Scientist: The target is a restriction system protein from Lactobacillales with an Mrr-like N-terminal domain, and the starting design is a 65-residue minibinder.

Target, possibly a single domain of the protein: MIDYKTLRQDKNGIPVRQMYYGIVLKVAIKEKESWTKPNLIDKLKKEVPLPPDLSTFKNPKSKHTIEYLHIDNAIHDLMFRGEAIKHSDRQHYVITDIGKKYIKKMVFILLSMVQSNHK

Starting binder: MSLTRNELRLLLAAVGLTKRDRREVEAFVDRSGDPSDEELAEKAREIAKGESPEGARTRAALLAL

Folding the sequences together gives this model.
């Protein structure tokens, strides 16, 4: 579980899309075969819980909360810019082979960066 | 490293680097002409030494996730 206050936030106090990239990958890789978007988003909301005033916040004309849009946009970027996620069928998604290598690189870099804080 | 520029940008964002710091790493990649994973990670570590405690906590939490 990640404290949302440690994530870079938009003007409304909600984590920006970029903060969800790594979280999406780490949650998605734990799924054994495939996942649906609603189930993944529900797991993401449990990993980065927002207080009710943020988790319900939406623009007046939007059907979706800002939290949902940031997560959905992060999934979209990982699919189309990163090729790390693809559809396995109409409602299901999987991590690609590119995405598995990407997660390994991400972990390798994270380990290096965390070690720099040894003091 | 066999990443496209878009893949690199997403990876650097995924490890929690700010826009300024991502641009510094991208400039390093341009100068190095395709650095190894080890060289990329070392550059990211140098930048992380100057970061706030909040950034460090986020990366530790992400790694543990």
């Amino acid at each position: 579980m990640i404290d949302y206050k440690t994530l870079r936030q938009d003007k409304n106090g909600i984590p920006v899309r970029q903060m969800y990239y790594g979280i999406v990958l780490k949650v998605a890789i734990k799924e054994k075969e495939s996942w649906t978007k609603p189930n993944l988003i529900d797991k993401l909301k449990k990993e980065v819980p927002l207080p009710p005033d943020l988790s319900t916040f939406k623009n007046p004309k939007s059907k979706h909360t800002i939290e949902y849009l940031h997560i959905d946009n992060a999934i979209h970027d990982l699919m189309f810019r990163g090729e790390a996620i693809k559809h396995s069928d109409r409602q299901h998604y999987v991590i690609t082979d590119i995405g598995k290598k990407y997660i390994k690189k991400m972990v390798f870099i994270l380990l290096s960066m965390v070690q720099s804080n040894h003091k | 490293m066999s990443l496209t520029r878009n893949e690199l940008r997403l990876l650097l964002a995924a490890v929690g680097l700010t826009k300024r710091d991502r641009r510094e790493v991208e400039a390093f990649v341009d100068r190095s002409g395709d650095p190894s994973d080890e060289e990329l990670a070392e550059k990211a570590r140098e930048i992380a030494k100057g970061e706030s405690p909040e950034g460090a906590r986020t990366r530790a939490a992400l790694l543990a996730l």

How does the binder sit?

Colleague: It uses three of its four helices. Helix 1 lies against the target's Tyr21, Tyr102 and Met106. Helix 3 covers the target's Phe108, Ile109 and Met113, with a salt bridge to Lys105. Helix 4 and the tail reach the target's Thr6, Ile23, Lys26 and Leu110. These structures, and every outcome, come from a computer model's assessment of the interface, with nothing measured in a lab.

Scientist: Call the best design so far the parent, with each new design made from it. What does L40R in helix 3 do?

Colleague: It is predicted to be very harmful. The binder's Leu40 rests on the target's Ile109, and with arginine there is no reliable placement of the binder. A charged group probably fares badly against this hydrophobic surface, where it would shed water without gaining a partner.

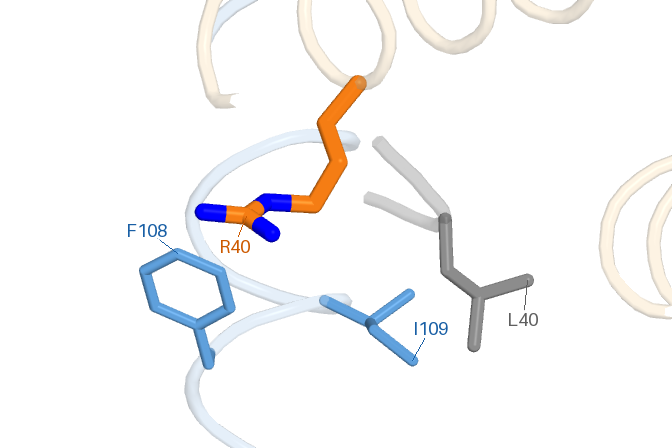
L40R laid onto the parent's pose, with the old side chain gray, the new one orange and the target's Phe108 and Ile109 blue. The close-ups each come from a single predicted structure, whose polar contacts are dashed; some don't hold up in repeat predictions, and the text doesn't count them.

Scientist: And A41I, next door?

Colleague: That is predicted to be strongly harmful too. Isoleucine still touches the target's Phe108 and Ile109, but alanine's backbone hydrogen bond to Ser112 goes, and the binder's Asp37 and Glu38 leave Phe108. The branched side chain may wedge the helices apart.

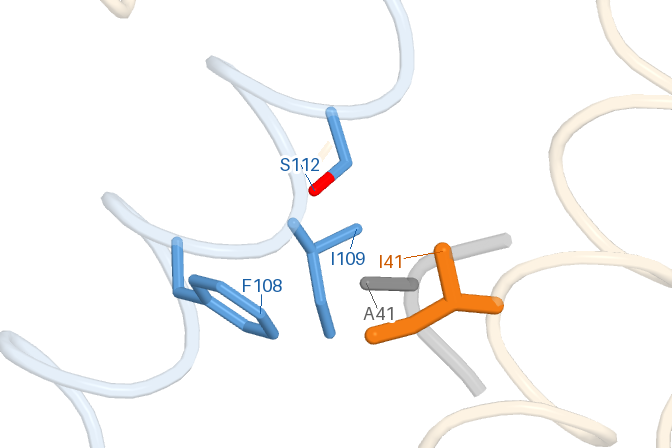
A41I beside the target's Phe108, Ile109 and Ser112.

Scientist: What about A44V/L65I, in helix 3 and the tail?

Colleague: The pair is predicted to be harmful. Val44 adds the target's Ile109 to its Met113 contact, while Ile65 gains the target's Ile2 and loses a backbone hydrogen bond to Lys30. The binder's Val15 and Leu17 come off Met113. Extra bulk may disturb that cluster, though neither change is isolated.

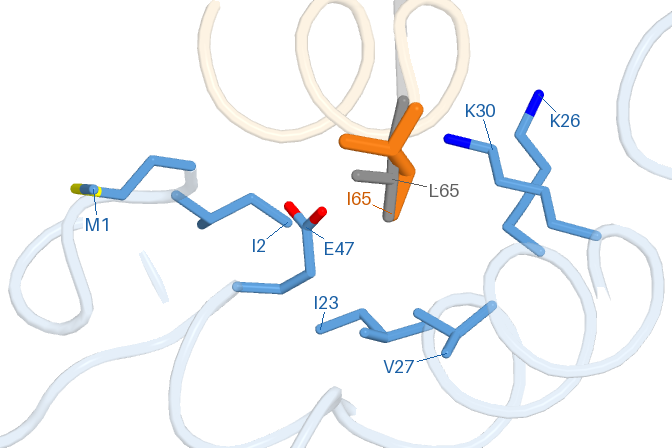
L65I among the target's Ile2, Ile23, Lys26, Lys30 and Glu47.

Scientist: How does L3M fare, in the opening loop?

Colleague: It is predicted to be harmless, leaving the design about level, so the parent stays. Either side chain leans on the target's Lys105. Both can presumably cover the hydrocarbon stem of that lysine.

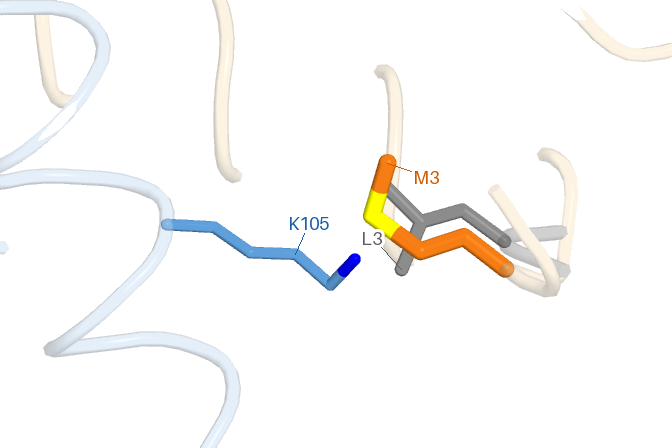
L3M next to the target's Lys105.

Scientist: And A14L, in helix 1?

Colleague: This change is predicted to be very harmful. Ala14 touches the target's Tyr21, and leucine also reaches Leu25, Tyr102 and Met106. However, the binder's Leu3, Glu7 and Leu11 lose their respective contacts with the target's Lys105, Gly82 and Met106. Leucine seems to make room for itself at the expense of its neighbours.

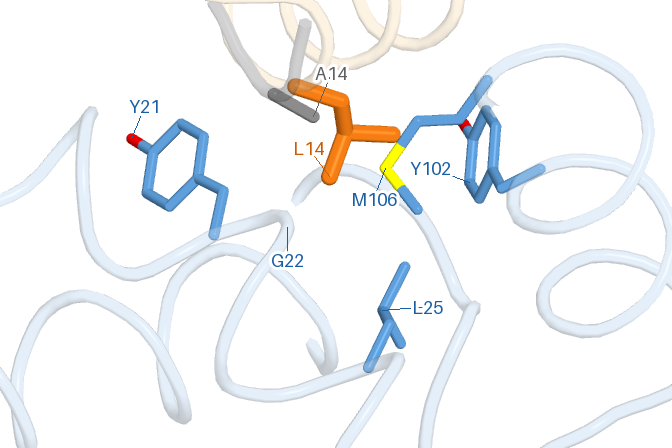
A14L among the target's Tyr21, Leu25, Tyr102 and Met106.

Scientist: What happens with G16Q/L62A?

Colleague: It is predicted to be severely harmful, and no dependable complex emerges. The binder's Gly16, in a loop, only grazes the target's Met19, whereas Leu62 in helix 4 nestles against the target's Gly22, Ile23, Lys26 and Leu110. Alanine could leave a hollow there, or glutamine could strain a turn suited to glycine.

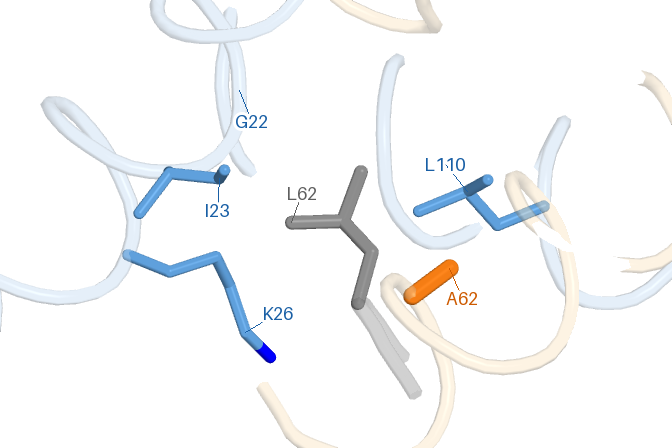
L62A laid onto the parent's pose, with the target's Gly22, Ile23, Lys26 and Leu110.

Scientist: Take A41L/A56Q, in helices 3 and 4.

Colleague: That design is predicted to be harmful. Gln56 settles against the target's Asn117, which alanine hardly reaches. Leu41 keeps the target's Phe108 and Ile109 but, like isoleucine, loses the backbone bond to Ser112. The resemblance suggests limited room at position 41, although Gln56 may contribute.

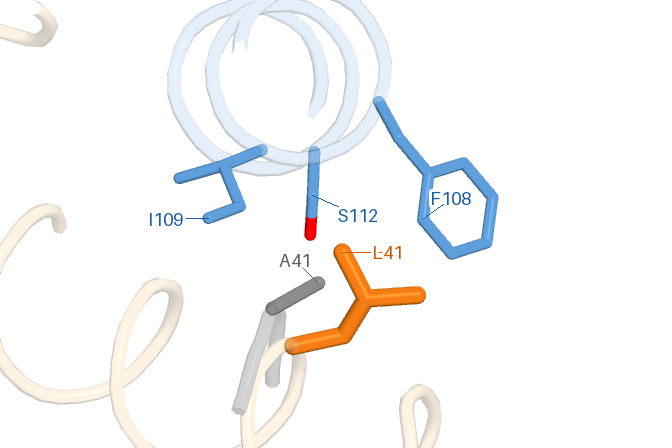
A41L beside the target's Phe108, Ile109 and Ser112.

Scientist: What of E54L/L63F, both in helix 4?

Colleague: Together they are predicted to be harmful. Leu54 makes fuller contact with the target's Thr6 than glutamate does. Phe63 keeps the target's Leu111 and the backbone bond to Lys26, exchanging Val107 for Leu110 and Val114. A rigid ring may fit this surface less well, but the effects cannot be separated.

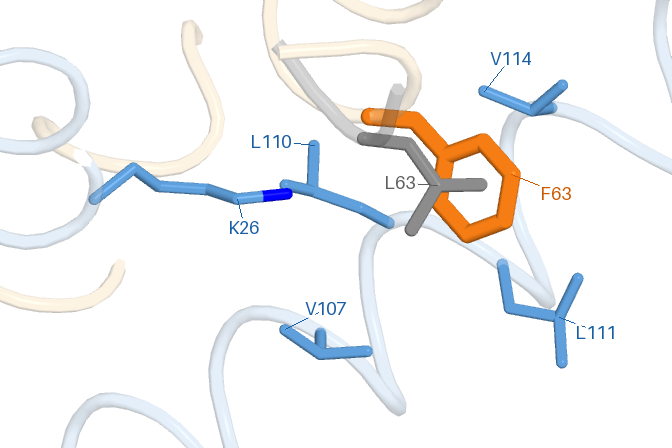
L63F with the target's Lys26, Val107, Leu110, Leu111 and Val114.

Scientist: And E7D/D37N, in helices 1 and 3?

Colleague: They are predicted to be harmful. The shorter Asp7 leaves the target's Gly82 and negatively charged Glu83, while still hydrogen bonding to Tyr102. Asn37 touches the target's Lys105 and Phe108 but, being neutral, cannot keep the salt bridge. Losing either that charge pair or the reach to Gly82 could be the cost.

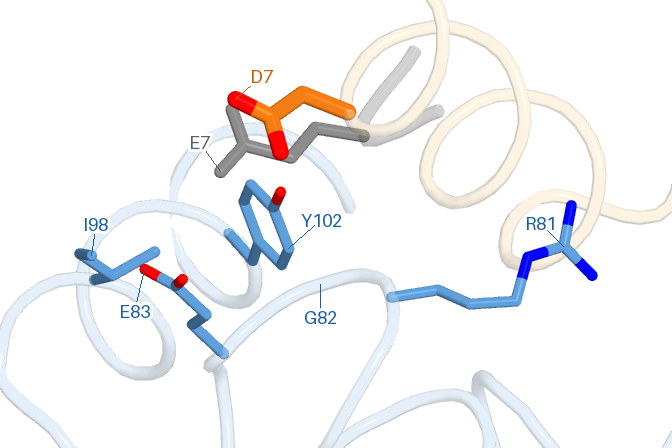
E7D near the target's Gly82, Glu83 and Tyr102.

Scientist: How does L11I/L63W come out?

Colleague: It is predicted to be highly harmful. In helix 1, Leu11 touches the target's Lys105, Met106 and Ile109; isoleucine keeps Lys105 but trades the hydrophobic pair for Tyr102. Trp63 spreads onto the target's Leu110 and Val114 and loses the backbone bond to Lys26. Both remain hydrophobic, so shape is the likelier problem.

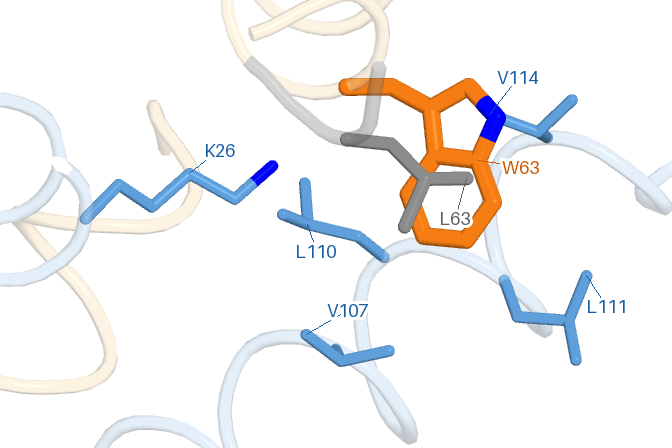
L63W with the target's Lys26, Val107, Leu110, Leu111 and Val114.

Scientist: What about L11N/R45E?

Colleague: This is also predicted to be very harmful, leaving the binder's position uncertain. Asparagine puts a short polar group where leucine covers the target's Met106 and Ile109. Glutamate reverses the charge where helix 3's Arg45 meets the target's Ser112 and Ser116. Lost hydrophobic packing is a plausible cause, though either change could matter.

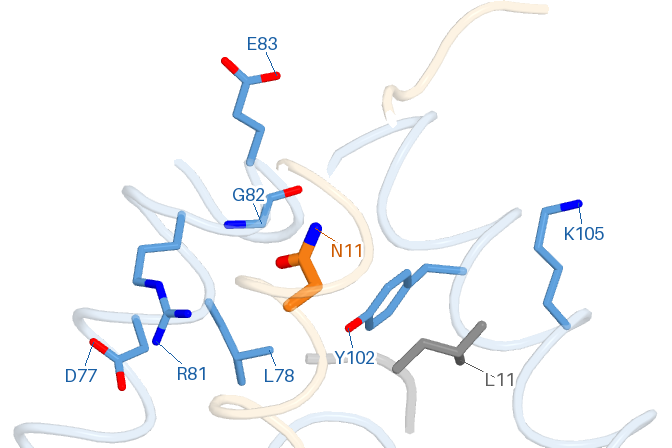
L11N laid onto the parent's pose, near the target's Arg81, Gly82, Tyr102 and Lys105.

Scientist: And L17I/R45L?

Colleague: The combination is predicted to be strongly harmful. Ile17, in the loop after helix 1, keeps the target's Met113. Leu45 keeps the target's Ser116 but shifts from Ser112 to Met113, which the binder's Val15 no longer touches. Crowding around that methionine is possible, but the contacts do not clearly explain so large an effect.

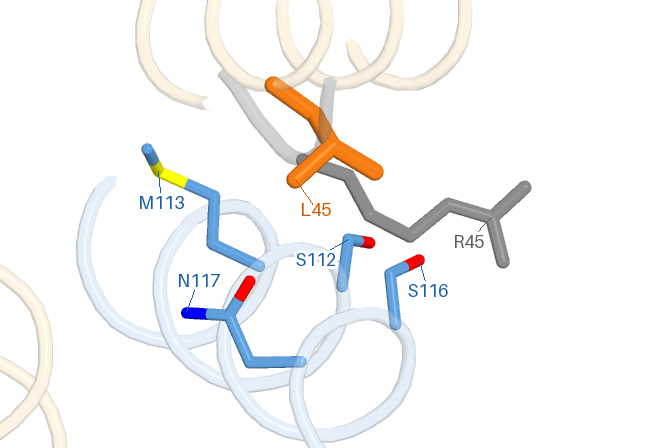
R45L beside the target's Ser112, Met113 and Ser116.

Scientist: What does A14G do?

Colleague: It is predicted to be harmful. Without alanine's methyl group, the position only brushes the target's Tyr21 and its neighbours, and glycine also tends to destabilize helices. Since leucine does poorly too, this spot appears to suit a side chain of about alanine's size.

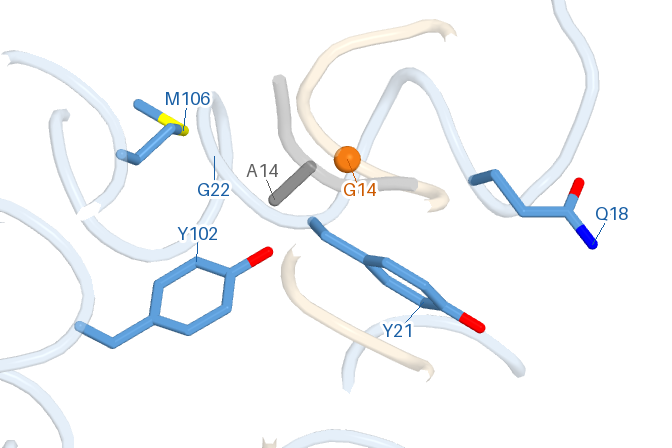
A14G among the target's Gln18, Tyr21, Tyr102 and Met106.

Scientist: And L63M on its own?

Colleague: That change is predicted to be harmful. Methionine keeps the target's Leu111, swaps Val107 for Leu110 and loses the backbone bond to Lys26. The binder's Leu62 also leaves the target's Gly22. A flexible, unbranched chain may seat the end of helix 4 less well than leucine.

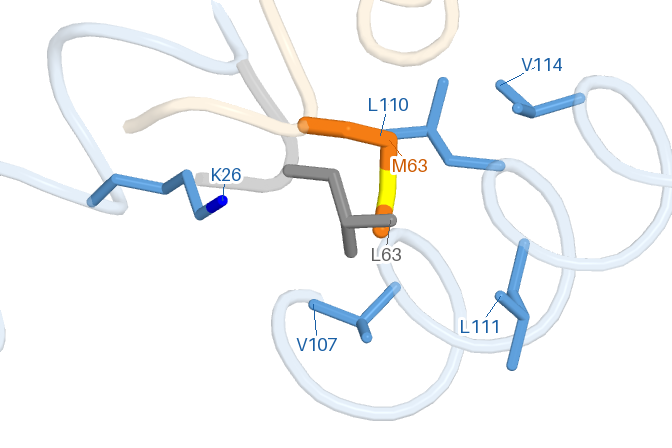
L63M with the target's Lys26, Val107, Leu110 and Leu111.

Scientist: What about T58A, earlier in that helix?

Colleague: It is predicted to be helpful, and this design becomes the parent. Thr58 hydrogen bonds to the side chain and backbone of the target's Thr6 and touches Leu7, while alanine simply rests on Thr6. The contacts alone do not explain the gain. Alanine favors helices more than threonine does, and those bonds may barely repay the cost of displacing water.

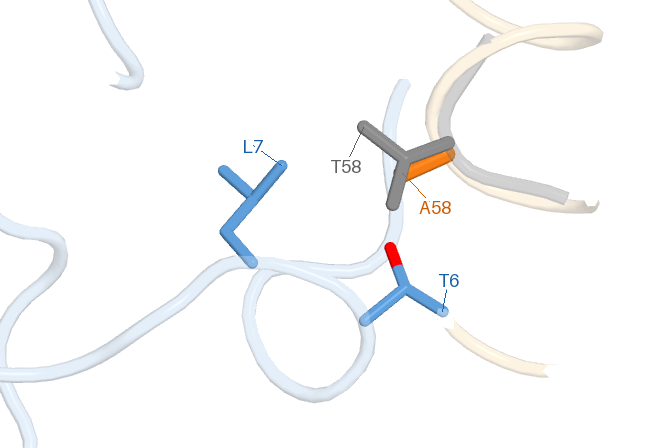
T58A next to the target's Thr6 and Leu7.

Scientist: With T58A carried forward, what does E7Q/D21N do?

Colleague: The pair is predicted to be helpful, and both changes join the parent. Gln7 keeps the backbone bond to the target's Tyr102, adds a hydrogen bond to Gly82's backbone and removes a negative charge beside Glu83. Unlike aspartate, it preserves glutamate's reach, which may explain the benefit. Asn21 in helix 2, like Asp21, has no lasting target contact, but it could still share the credit.

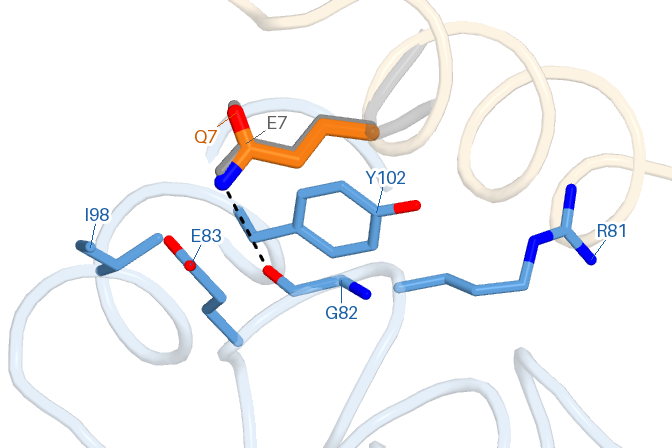
E7Q near the target's Gly82, Glu83 and Tyr102.

Scientist: And F28W/I47V, in helices 2 and 3?

Colleague: These are predicted to be helpful, and both are kept in the parent. Neither position holds a steady target contact before or after. Elsewhere, the binder's Ala14 gains the target's Met106, and its Gly16 and Leu17 form backbone hydrogen bonds to the target's Arg8. Repacking within the binder may position that loop better, through either change or both.

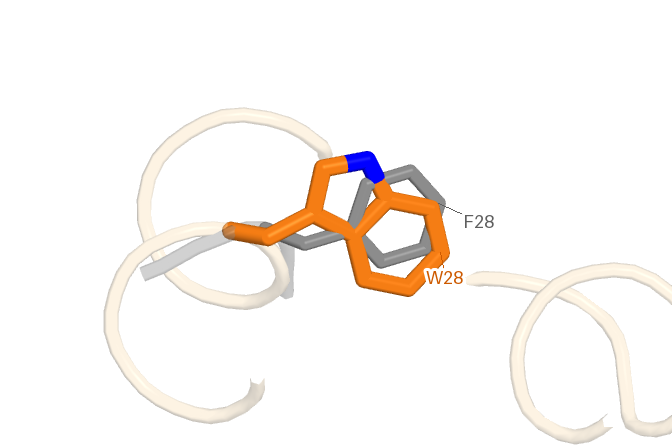
F28W, with no target residue close enough to be drawn.

Scientist: How does L63I/L65T compare with that parent?

Colleague: It is predicted to be very harmful. Ile63 retains the target's Leu110 but loses Leu111 and Val114. Thr65 hydrogen bonds to the target's Lys26, yet gives up leucine's packing against Ile23, Lys26 and Glu47. Both new side chains branch near the backbone and probably cover too little of this surface.

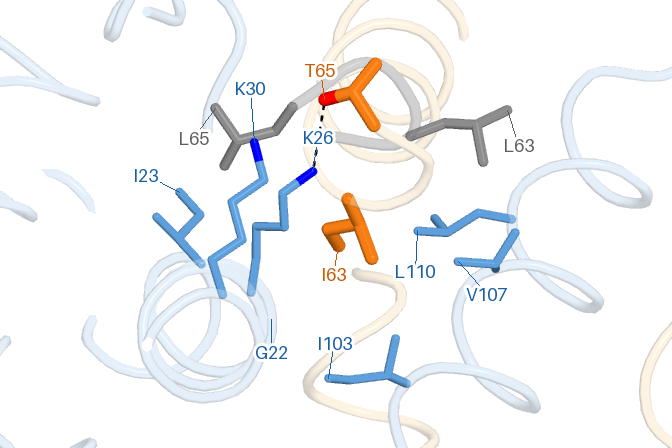
L63I/L65T with the target's Ile23, Lys26, Val107 and Leu110.

Scientist: And A44R, in helix 3?

Colleague: It is predicted to be severely harmful, so the parent stands. Ala44 sits against the target's Met113, and arginine yields no trustworthy arrangement of the two proteins. Its bulk and charge probably both clash here, and the design containing Val44 is consistent with a tight space.

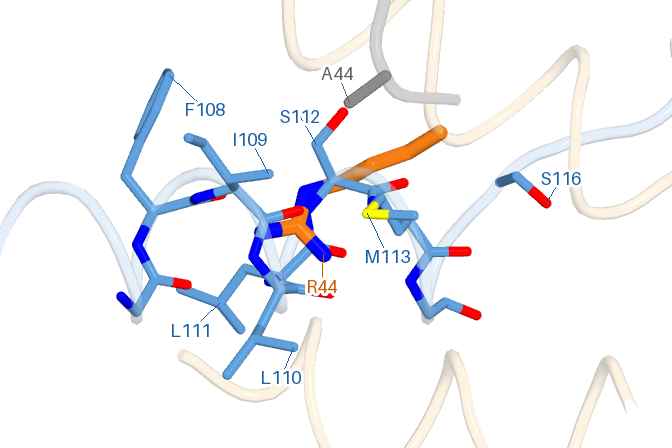
A44R laid onto the parent's pose, near the target's Ile109, Ser112 and Met113.

Scientist: Which design is best overall?

Colleague: The one carrying E7Q/D21N/F28W/I47V/T58A. It is predicted to be far better than the start, and its interface is modelled with confidence.

Final binder: MSLTRNQLRLLLAAVGLTKRNRREVEAWVDRSGDPSDEELAEKAREVAKGESPEGARARAALLAL

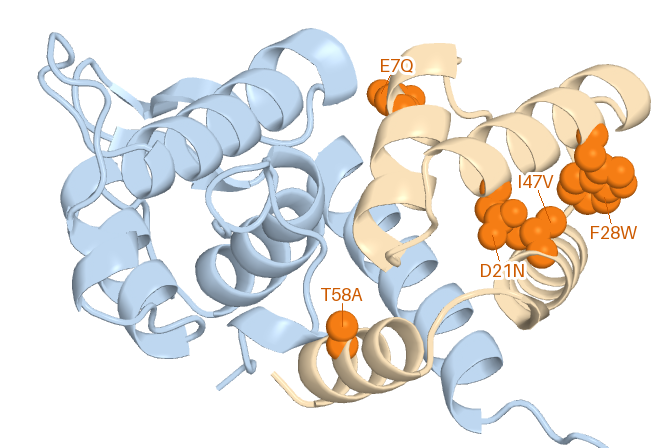
The final complex, with the target pale blue, the binder pale orange and the side chains changed by E7Q/D21N/F28W/I47V/T58A as orange spheres.

Scientist: So what does this target want from a binder?

Colleague: The predictions favor closely fitted hydrophobic cover for the target's helix from Met106 to Val114 and the neighbouring surface around Tyr21 and Ile23. The binder supplies it with Val15 and leucines at 11, 40, 62, 63 and 65, while alanines at 14, 41 and 44 appear to let the helices approach closely.

Around that patch, they favor alanine at binder position 58, neutral glutamine at 7 near the target's Glu83, and aspartate at 37 opposite the target's Lys105. Asn21, Trp28 and Val47 may support the binder indirectly. Preferences drawn only from paired changes, including those at 7, 11, 37, 62 and 65, are less certain.

The predictions argue against arginine at binder positions 40 and 44, extra bulk at 14 and 41, glycine at 14, and treating other hydrophobic side chains as interchangeable with leucine at 63. Side chains that fit without displacing their neighbours are favored over those that merely touch more of the target.